The target is a bacterial selenocysteine-containing oxidoreductase.

Target sequence: MERRLFFLINMAQRKMFRYVDSACEAELGFSVTQVAALLFIARHEGGLQKDLGAALALNKPAVTGLCGRMEQNGLIERRPCEQDGRASRLYLTPQGKAVLPRVMPLLTRMNASLAADFSDEELDVVVRFLNKVMDNFA

Starting nanobody, numbered sequentially along its chain: QVQLQESGGGLVQAGGSLRLSCAASGTTFSFDLMGWYRQAPGKEREFVATIFKRGLPVYADSVKGRFTISRDNAKNTVYLQMNSLKPEDTAVYYCAVSYGFLFGLLYWGQGTQVTVSS

Predicted structure:
Amino acid sequence: MERRLFFLINMAQRKMFRYVDSACEAELGFSVTQVAALLFIARHEGGLQKDLGAALALNKPAVTGLCGRMEQNGLIERRPCEQDGRASRLYLTPQGKAVLPRVMPLLTRMNASLAADFSDEELDVVVRFLNKVMDNFA
Amino acid sequence: QVQLQESGGGLVQAGGSLRLSCAASGTTFSFDLMGWYRQAPGKEREFVATIFKRGLPVYADSVKGRFTISRDNAKNTVYLQMNSLKPEDTAVYYCAVSYGFLFGLLYWGQGTQVTVSS
């Protein structure tokens, strides 16, 4: 049994990301990053593209490319920010909103798979630990 | 910890209406997602409706136009207005809430029975 915590966290993240990305592609036809962007924009319609980049830990070229592909595919619309013409505000199109009902069952299954075989009390400890890790290395 | 209190289930005739409520306590956070799932006997739990903190609703196709989800962020409460009920809507309805927009841990209620007689 592996007990090196930095190694466990790093490898768990990589394996989970690869699995979820494959499931998103197979079931929805989108990358996990595109799904995350749809959910972020659903939460923050009219928010800035730079804030999406920060939320997803993407640099400026990466978030610009992501938004361009999503706009090309009809999922989002970018509008210029009136306060700063170099900034863009992000909105879901009707087609983008229509993807969300297909996303929810997938998220539910991923969560159920992750939580399997653990009690709520055990999961609360894991949540507390991972939040402490994020705070320690912010 | 997070506790979910569901209410509003019961027996109703086809074509009737019910309103479900779920109040969340044990946290000062406003959840990013609040919603409803249902499970009929012998079937897997299925998505019904969810609503984002800023009010964007999302519905399963089977309930669109008949069910309306809403939330009161100040009360940490989510509601499901169910109109034009059909026998196939018969299920245990579970409240579900989540922090975080991607792969957040889901917290589940105990469920409330909705029975629609023909």

None of these binders has been made or tested, so every structure and every effect on binding is a prediction.

## Mutant 1: S98L+L106N

We begin with two swaps in the binder's CDR3 loop. Ser98 has no lasting contact with the target, while Leu106 rests against target Thr108 and Asn111 and hydrogen-bonds to the latter through its backbone.

The mutant ranks better and becomes the running best. Asn106 hydrogen-bonds to target Asn111 and the backbone of Thr108, while Leu98 only grazes Asn111. Elsewhere, binder Tyr37 gains a hydrogen bond to the backbone of target Met104, and binder Phe101 leaves target Leu39. An amide plausibly suits this polar patch of helix, though we cannot divide the credit between the swaps.

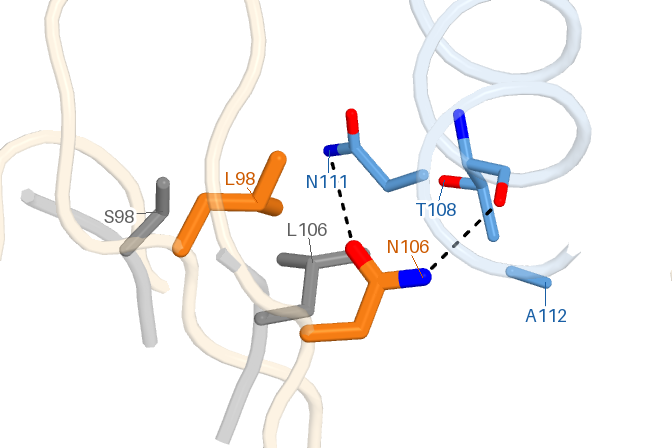
S98L+L106N beside target Thr108, Asn111 and Ala112, with old side chains gray, new ones orange and target residues blue. Only one of the repeated predictions is pictured each time, with dashes for its possible hydrogen bonds; some don't hold up in repeat predictions, and the text doesn't count them.

## Mutant 2: F52W

In the binder's CDR2, Phe52 lies against target Ala42, Arg43 and Met104. What happens with a larger ring?

The design ranks far worse, and it cannot be placed reliably on the target. With just one swap, the cause is clear, and the likely explanation is that tryptophan is too bulky for a space that fits phenylalanine.

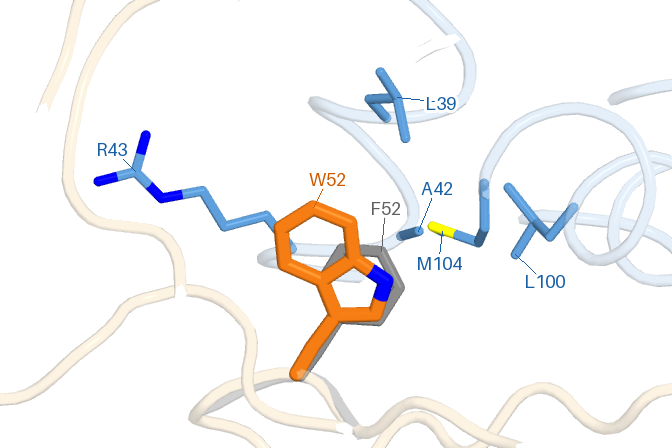
F52W laid onto the earlier design's pose, near target Ala42, Arg43 and Met104.

## Mutant 3: R54Y+G104Y

Here the binder takes two tyrosines. Arg54 touches and hydrogen-bonds to target His44, and the backbone of Gly104 hydrogen-bonds to target Asn111.

This pair ranks far worse than the running best, leaving no trustworthy complex to inspect. Glycine allows backbone shapes that other residues resist, so replacing it may distort CDR3, but either swap could be responsible.

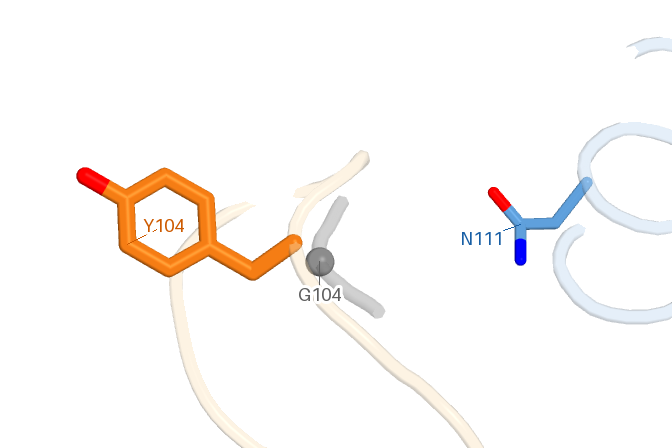
G104Y beside target Asn111.

## Mutant 4: F103G

Binder Phe103 sits against Val20 and Met110, on two of the target's helices. Glycine removes its side chain altogether.

Without the ring, the design ranks far worse and finds no convincing position on the target. We can infer that Phe103 is a hydrophobic anchor, although the extra flexibility of glycine may add to the damage.

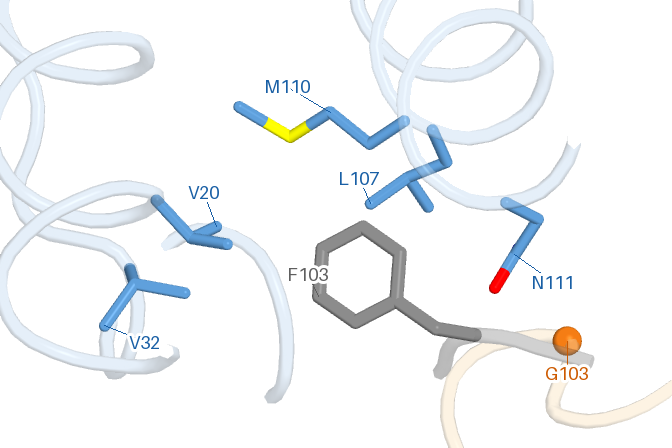
F103G among target Val20, Val32, Leu107 and Met110.

## Mutant 5: T50D+L102H

Next, two binder positions become more polar. Thr50 contacts target Met104, and Leu102 contacts target Ala36.

The result ranks far worse, and the binding geometry is uncertain. Both target partners are nonpolar, so aspartate or histidine would probably give up water without gaining a hydrogen bond in return. We cannot tell which costs more.

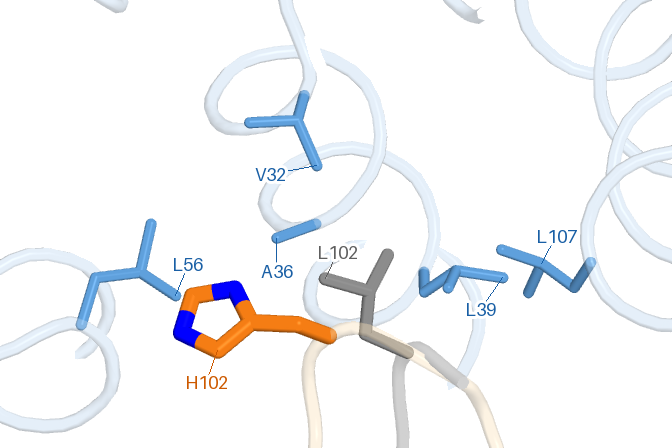
L102H near target Val32, Ala36, Leu39 and Leu107.

## Mutant 6: F52E+F103I

Now two of the binder's rings change together: Phe52, which meets target Ala42, Arg43 and Met104, and Phe103, which meets target Val20 and Met110.

Against the running best, this ranks far worse, with no dependable pose. You might expect glutamate to pair with target Arg43, but it also brings a charge into largely nonpolar surroundings. Isoleucine stays hydrophobic, yet may lack the reach of the ring it replaces.

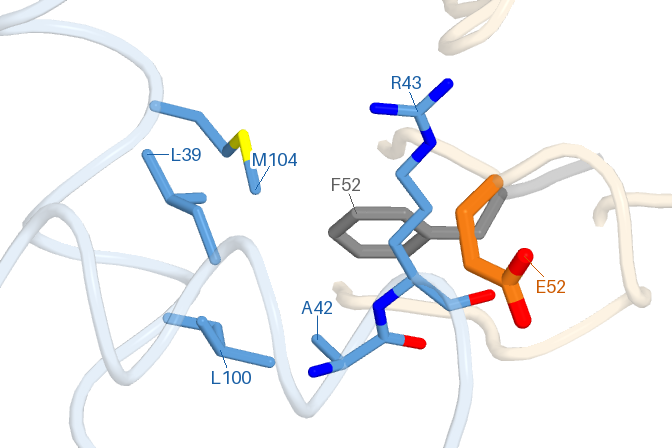
F52E laid onto the earlier design's pose, near target Ala42, Arg43 and Met104.

## Mutant 7: F52W+L102F

Both of these swaps enlarge a binder side chain. Phe52 sits by target Ala42, Arg43 and Met104, and Leu102 by target Ala36.

The mutant ranks far worse, and its placement is unresolved. Because F52W did the same by itself, it is enough to account for the outcome, and we learn little about L102F.

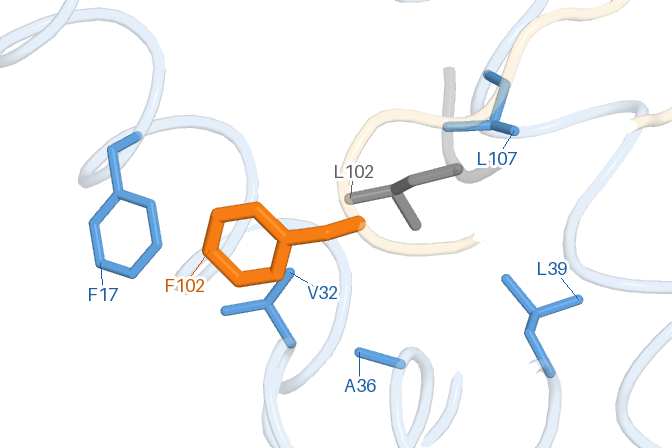
L102F near target Phe17, Val32, Ala36 and Leu107.

## Mutant 8: F52W+V58L

Tryptophan again replaces binder Phe52 next to target Ala42, Arg43 and Met104. This time leucine also replaces binder Val58, which leans on target Leu100, Pro101 and Met104.

This combination also ranks far worse and yields no credible complex. If the tryptophan is crowded, a longer side chain nearby seems to offer no relief.

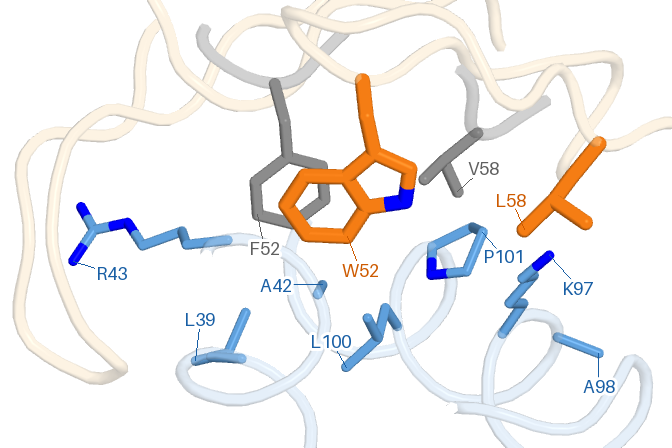
F52W+V58L beside target Ala42, Arg43, Leu100 and Pro101.

## Mutant 9: F29S+L98P

These two binder residues have little contact with the target. Phe29, in CDR1, has no consistent partner, and Leu98 just brushes target Asn111.

Even so, the design ranks far worse and has no clear binding mode. The contacts do not explain that. Proline restricts the backbone and removes an amide hydrogen, which could disturb the base of CDR3, or Phe29 may help support the nanobody's own fold.

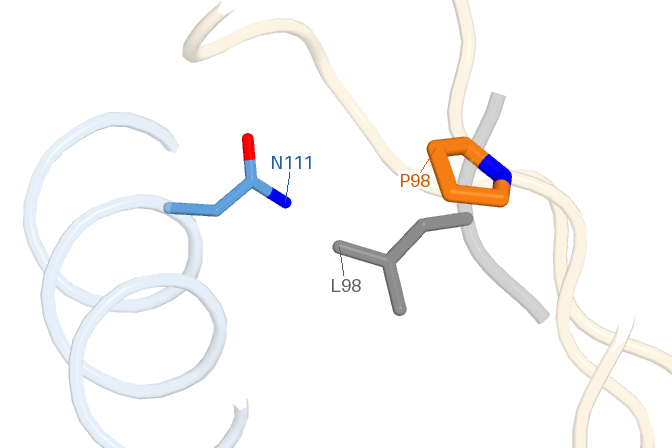
L98P beside target Asn111.

## Mutant 10: R54H+G104W

We return to binder Arg54, which hydrogen-bonds to target His44, and binder Gly104, whose backbone bonds to target Asn111.

With histidine and tryptophan there, the mutant ranks worse. His54 lies against target Arg43, and Trp104 keeps the backbone bond while reaching target Leu107. However, binder Tyr37 and Asn106 lose their bonds to the target backbone, and binder Phe103 loses target Met110. The new packing seems to come at the expense of the surrounding fit.

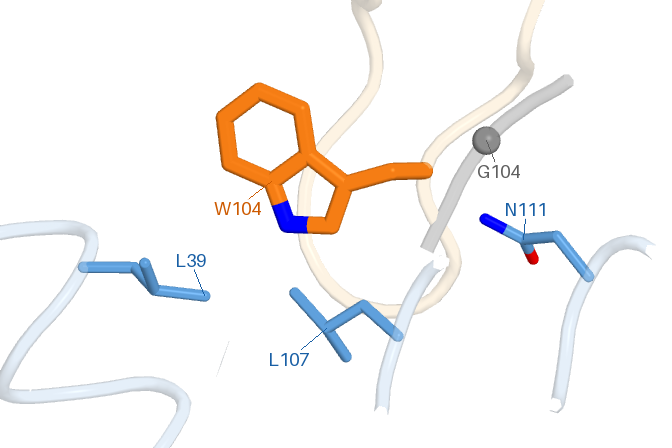
G104W near target Leu39, Leu107 and Asn111.

## Mutant 11: D32E+F103L

Binder Asp32 forms a salt bridge with target Arg43, and binder Phe103 touches target Val20 and Met110. One swap keeps the charge, and the other keeps the hydrophobic character.

Together they rank far worse. Glu32 retains the salt bridge and adds packing against Arg43, but Leu103 reaches only Val20, and binder Tyr37 loses its bond to target Met104. The smaller side chain at 103 is the likelier cause, since every replacement of that ring has come with a large drop.

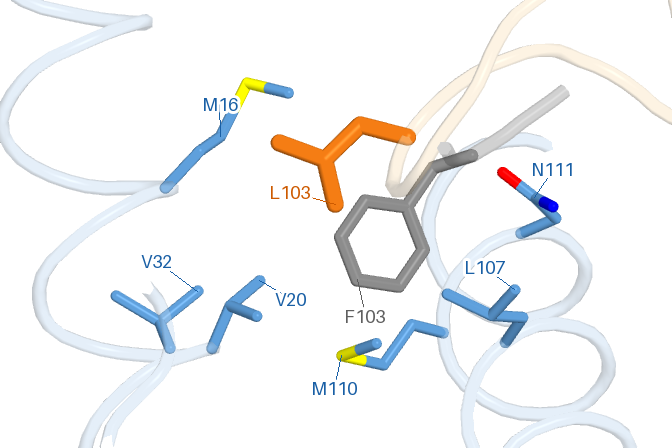
F103L among target Met16, Val20, Leu107 and Met110.

## Mutant 12: L98Q

Binder Leu98, in glancing contact with target Asn111, becomes glutamine, which is similar in size but polar.

This single swap ranks worse. Gln98 still only skims Asn111, but binder Asn106 loses its hydrogen bond to that residue, and binder Tyr37 its bond to target Met104. Binder Leu105 does pick up target Val127. Leucine may therefore act indirectly, holding the loop so that other residues can make their bonds.

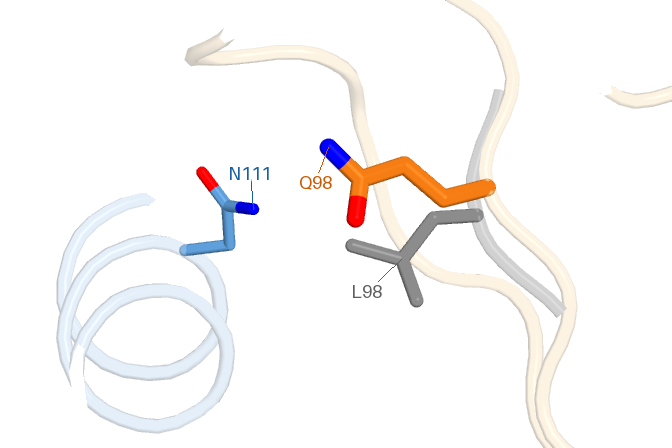
L98Q beside target Asn111.

## Mutant 13: T50F+R54Y

Aromatic rings now replace binder Thr50, which touches target Met104, and binder Arg54, which bonds to target His44.

The pair ranks far worse. Phe50 contacts both target Leu100 and Met104, but binder Phe52 loses Met104, and binder Phe103 loses target Met110. Tyr54 gives up the His44 bond and hardly reaches target Arg43. The new ring at 50 may be displacing Phe52, though the tyrosine could share the blame.

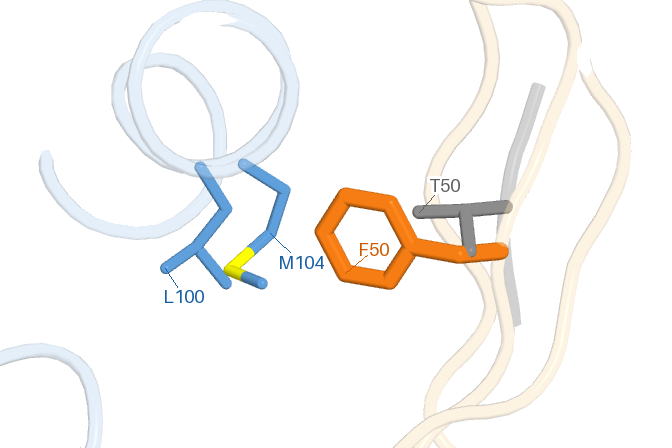
T50F beside target Leu100 and Met104.

## Mutant 14: Y99G+L102F

Back in the binder's CDR3, one ring goes and another arrives. Tyr99 has no stable target contact, and Leu102 rests on target Ala36.

The mutant ranks better, so both swaps join the running best. Phe102 settles into a hydrophobic pocket formed by the target's Val20, Cys24, Val32, Val35, Leu106, Leu107 and Met110. Binder Phe101 gains target Val32 and Leu39, while Gly99 lightly touches target Asn111.

Filling that pocket is the likely benefit, and glycine may give the loop the freedom to get there, but neither swap appears alone. Remember that L102F ranked far worse alongside F52W: a poor pair need not condemn both its members.

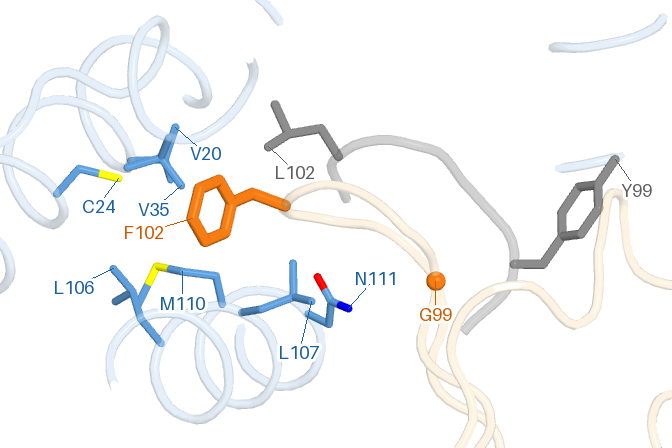
Y99G+L102F, with the old binder laid onto the new pose, near target Val20, Cys24, Val35, Leu107, Met110 and Asn111.

## Mutant 15: L56F+Y59L

In CDR2, binder Leu56 lies against target Ala42 and Lys97, and binder Tyr59 makes faint contact with target Pro101.

Compared with the new running best, this design ranks far worse, and no reliable arrangement emerges. Phenylalanine may be too large at 56, or Tyr59 may help brace the nanobody itself. We cannot separate the two.

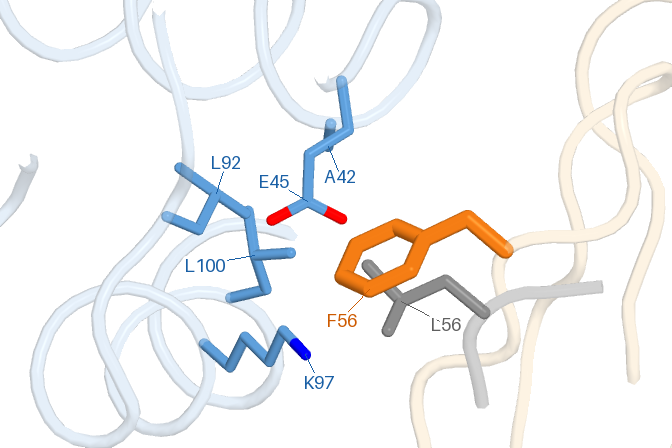
L56F near target Ala42, Lys97 and Leu100.

## Mutant 16: Y59S+G104S

Serine replaces both binder Tyr59, at the fringe of target Pro101, and binder Gly104, with its backbone bond to target Asn111.

The outcome is a far worse ranking, and the binder shifts on the target. Ser59 still grazes Pro101, but Ser104 has no lasting contact, and binder Tyr37 and Val58 both lose target Met104. CDR3 gains some hydrophobic contacts, apparently without making up for this. The loop may prefer glycine's flexibility at 104, although losing Tyr59 could also matter.

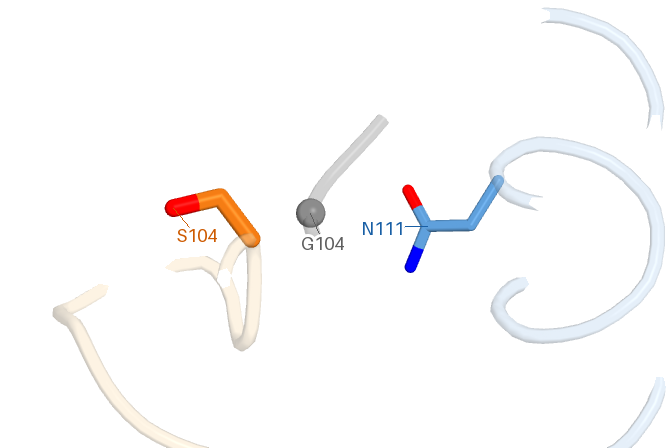
G104S beside target Asn111.

## Mutant 17: F52W+N106E

Binder Phe52 contacts target Ala42, Arg43 and Met104, while binder Asn106 hydrogen-bonds to target Asn111 and the Thr108 backbone.

With both swapped, the design ranks far worse and cannot be positioned with confidence. Glutamate cannot donate side-chain hydrogen bonds as asparagine does, which may hurt, but F52W could explain the whole drop.

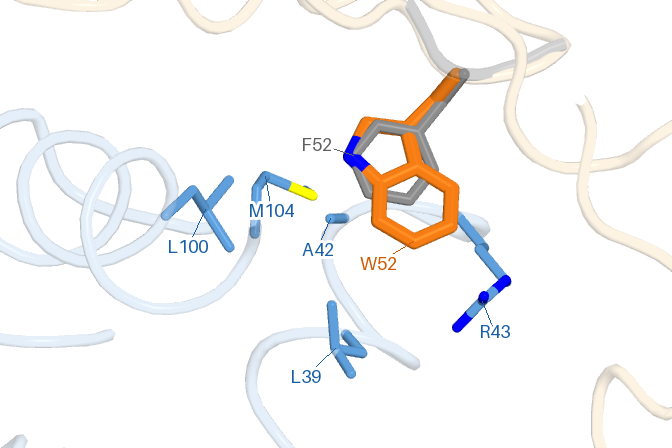
F52W laid onto the earlier design's pose, near target Ala42, Arg43, Leu100 and Met104.

## Mutant 18: R54N

In the current running best, binder Arg54 only brushes target Arg43, His44 and Glu45. The swap trades its long, charged side chain for a short, neutral amide.

It ranks better and is carried forward. Asn54 hydrogen-bonds to the backbone of target Ala42 and Arg43, at the end of a helix. Backbone groups there often lack partners within the helix, and asparagine probably meets them more precisely than a flexible arginine can.

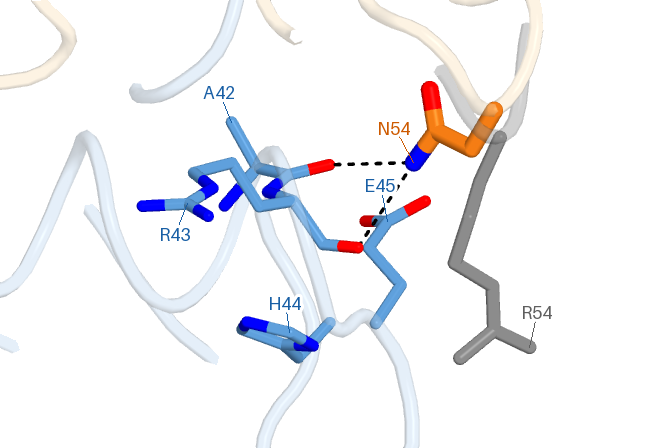
R54N beside target Ala42, Arg43, His44 and Glu45.

## What this target wants

The overall best is mutant 18, carrying R54N+S98L+Y99G+L102F+L106N. It ranks far better than the starting design, and its interface is predicted with confidence.

Its sequence: QVQLQESGGGLVQAGGSLRLSCAASGTTFSFDLMGWYRQAPGKEREFVATIFKNGLPVYADSVKGRFTISRDNAKNTVYLQMNSLKPEDTAVYYCAVLGGFFFGLNYWGQGTQVTVSS

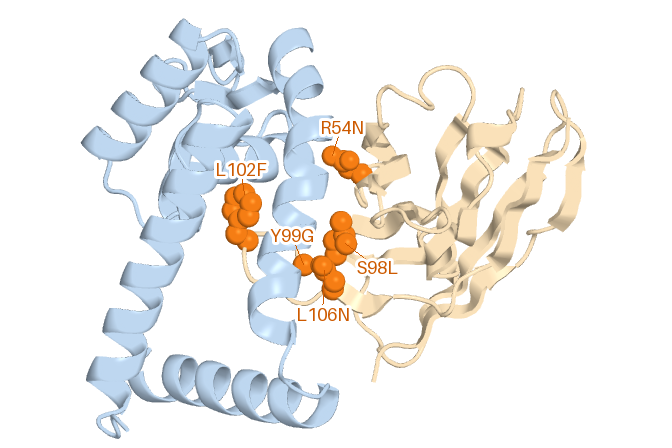
The whole final complex, with the target pale blue, the binder pale orange and side chains that differ from the start as orange spheres.

The predictions favor an aromatic core in the binder's CDR3. Phe102 fills the pocket around target Val20, Val35 and Leu107, and Phe103 lies against target Met16, Val20, Met110 and Leu114. A second hydrophobic patch centers on target Met104, surrounded by binder Leu33, Phe47, Phe52 and Val58.

Around these patches, they favor precise polar contacts. Binder Asp32 pairs with target Arg43, Asn54 and Asn106 offer short amides to the target backbone, and Tyr37 bonds to target Met104 and Thr108. Target Asn111 is held by binder Asn106 and the backbones of Phe103 and Gly104. At binder position 98, leucine is preferred to glutamine, despite hardly touching the target.

The clearest things to avoid in the binder are tryptophan at 52 and loss of the ring at 103. Replacing Thr50, Tyr59 or Gly104 also looks unfavorable, though that evidence comes only from paired swaps. Added bulk is predicted to help binding where there is a pocket to fill and the neighboring contacts survive.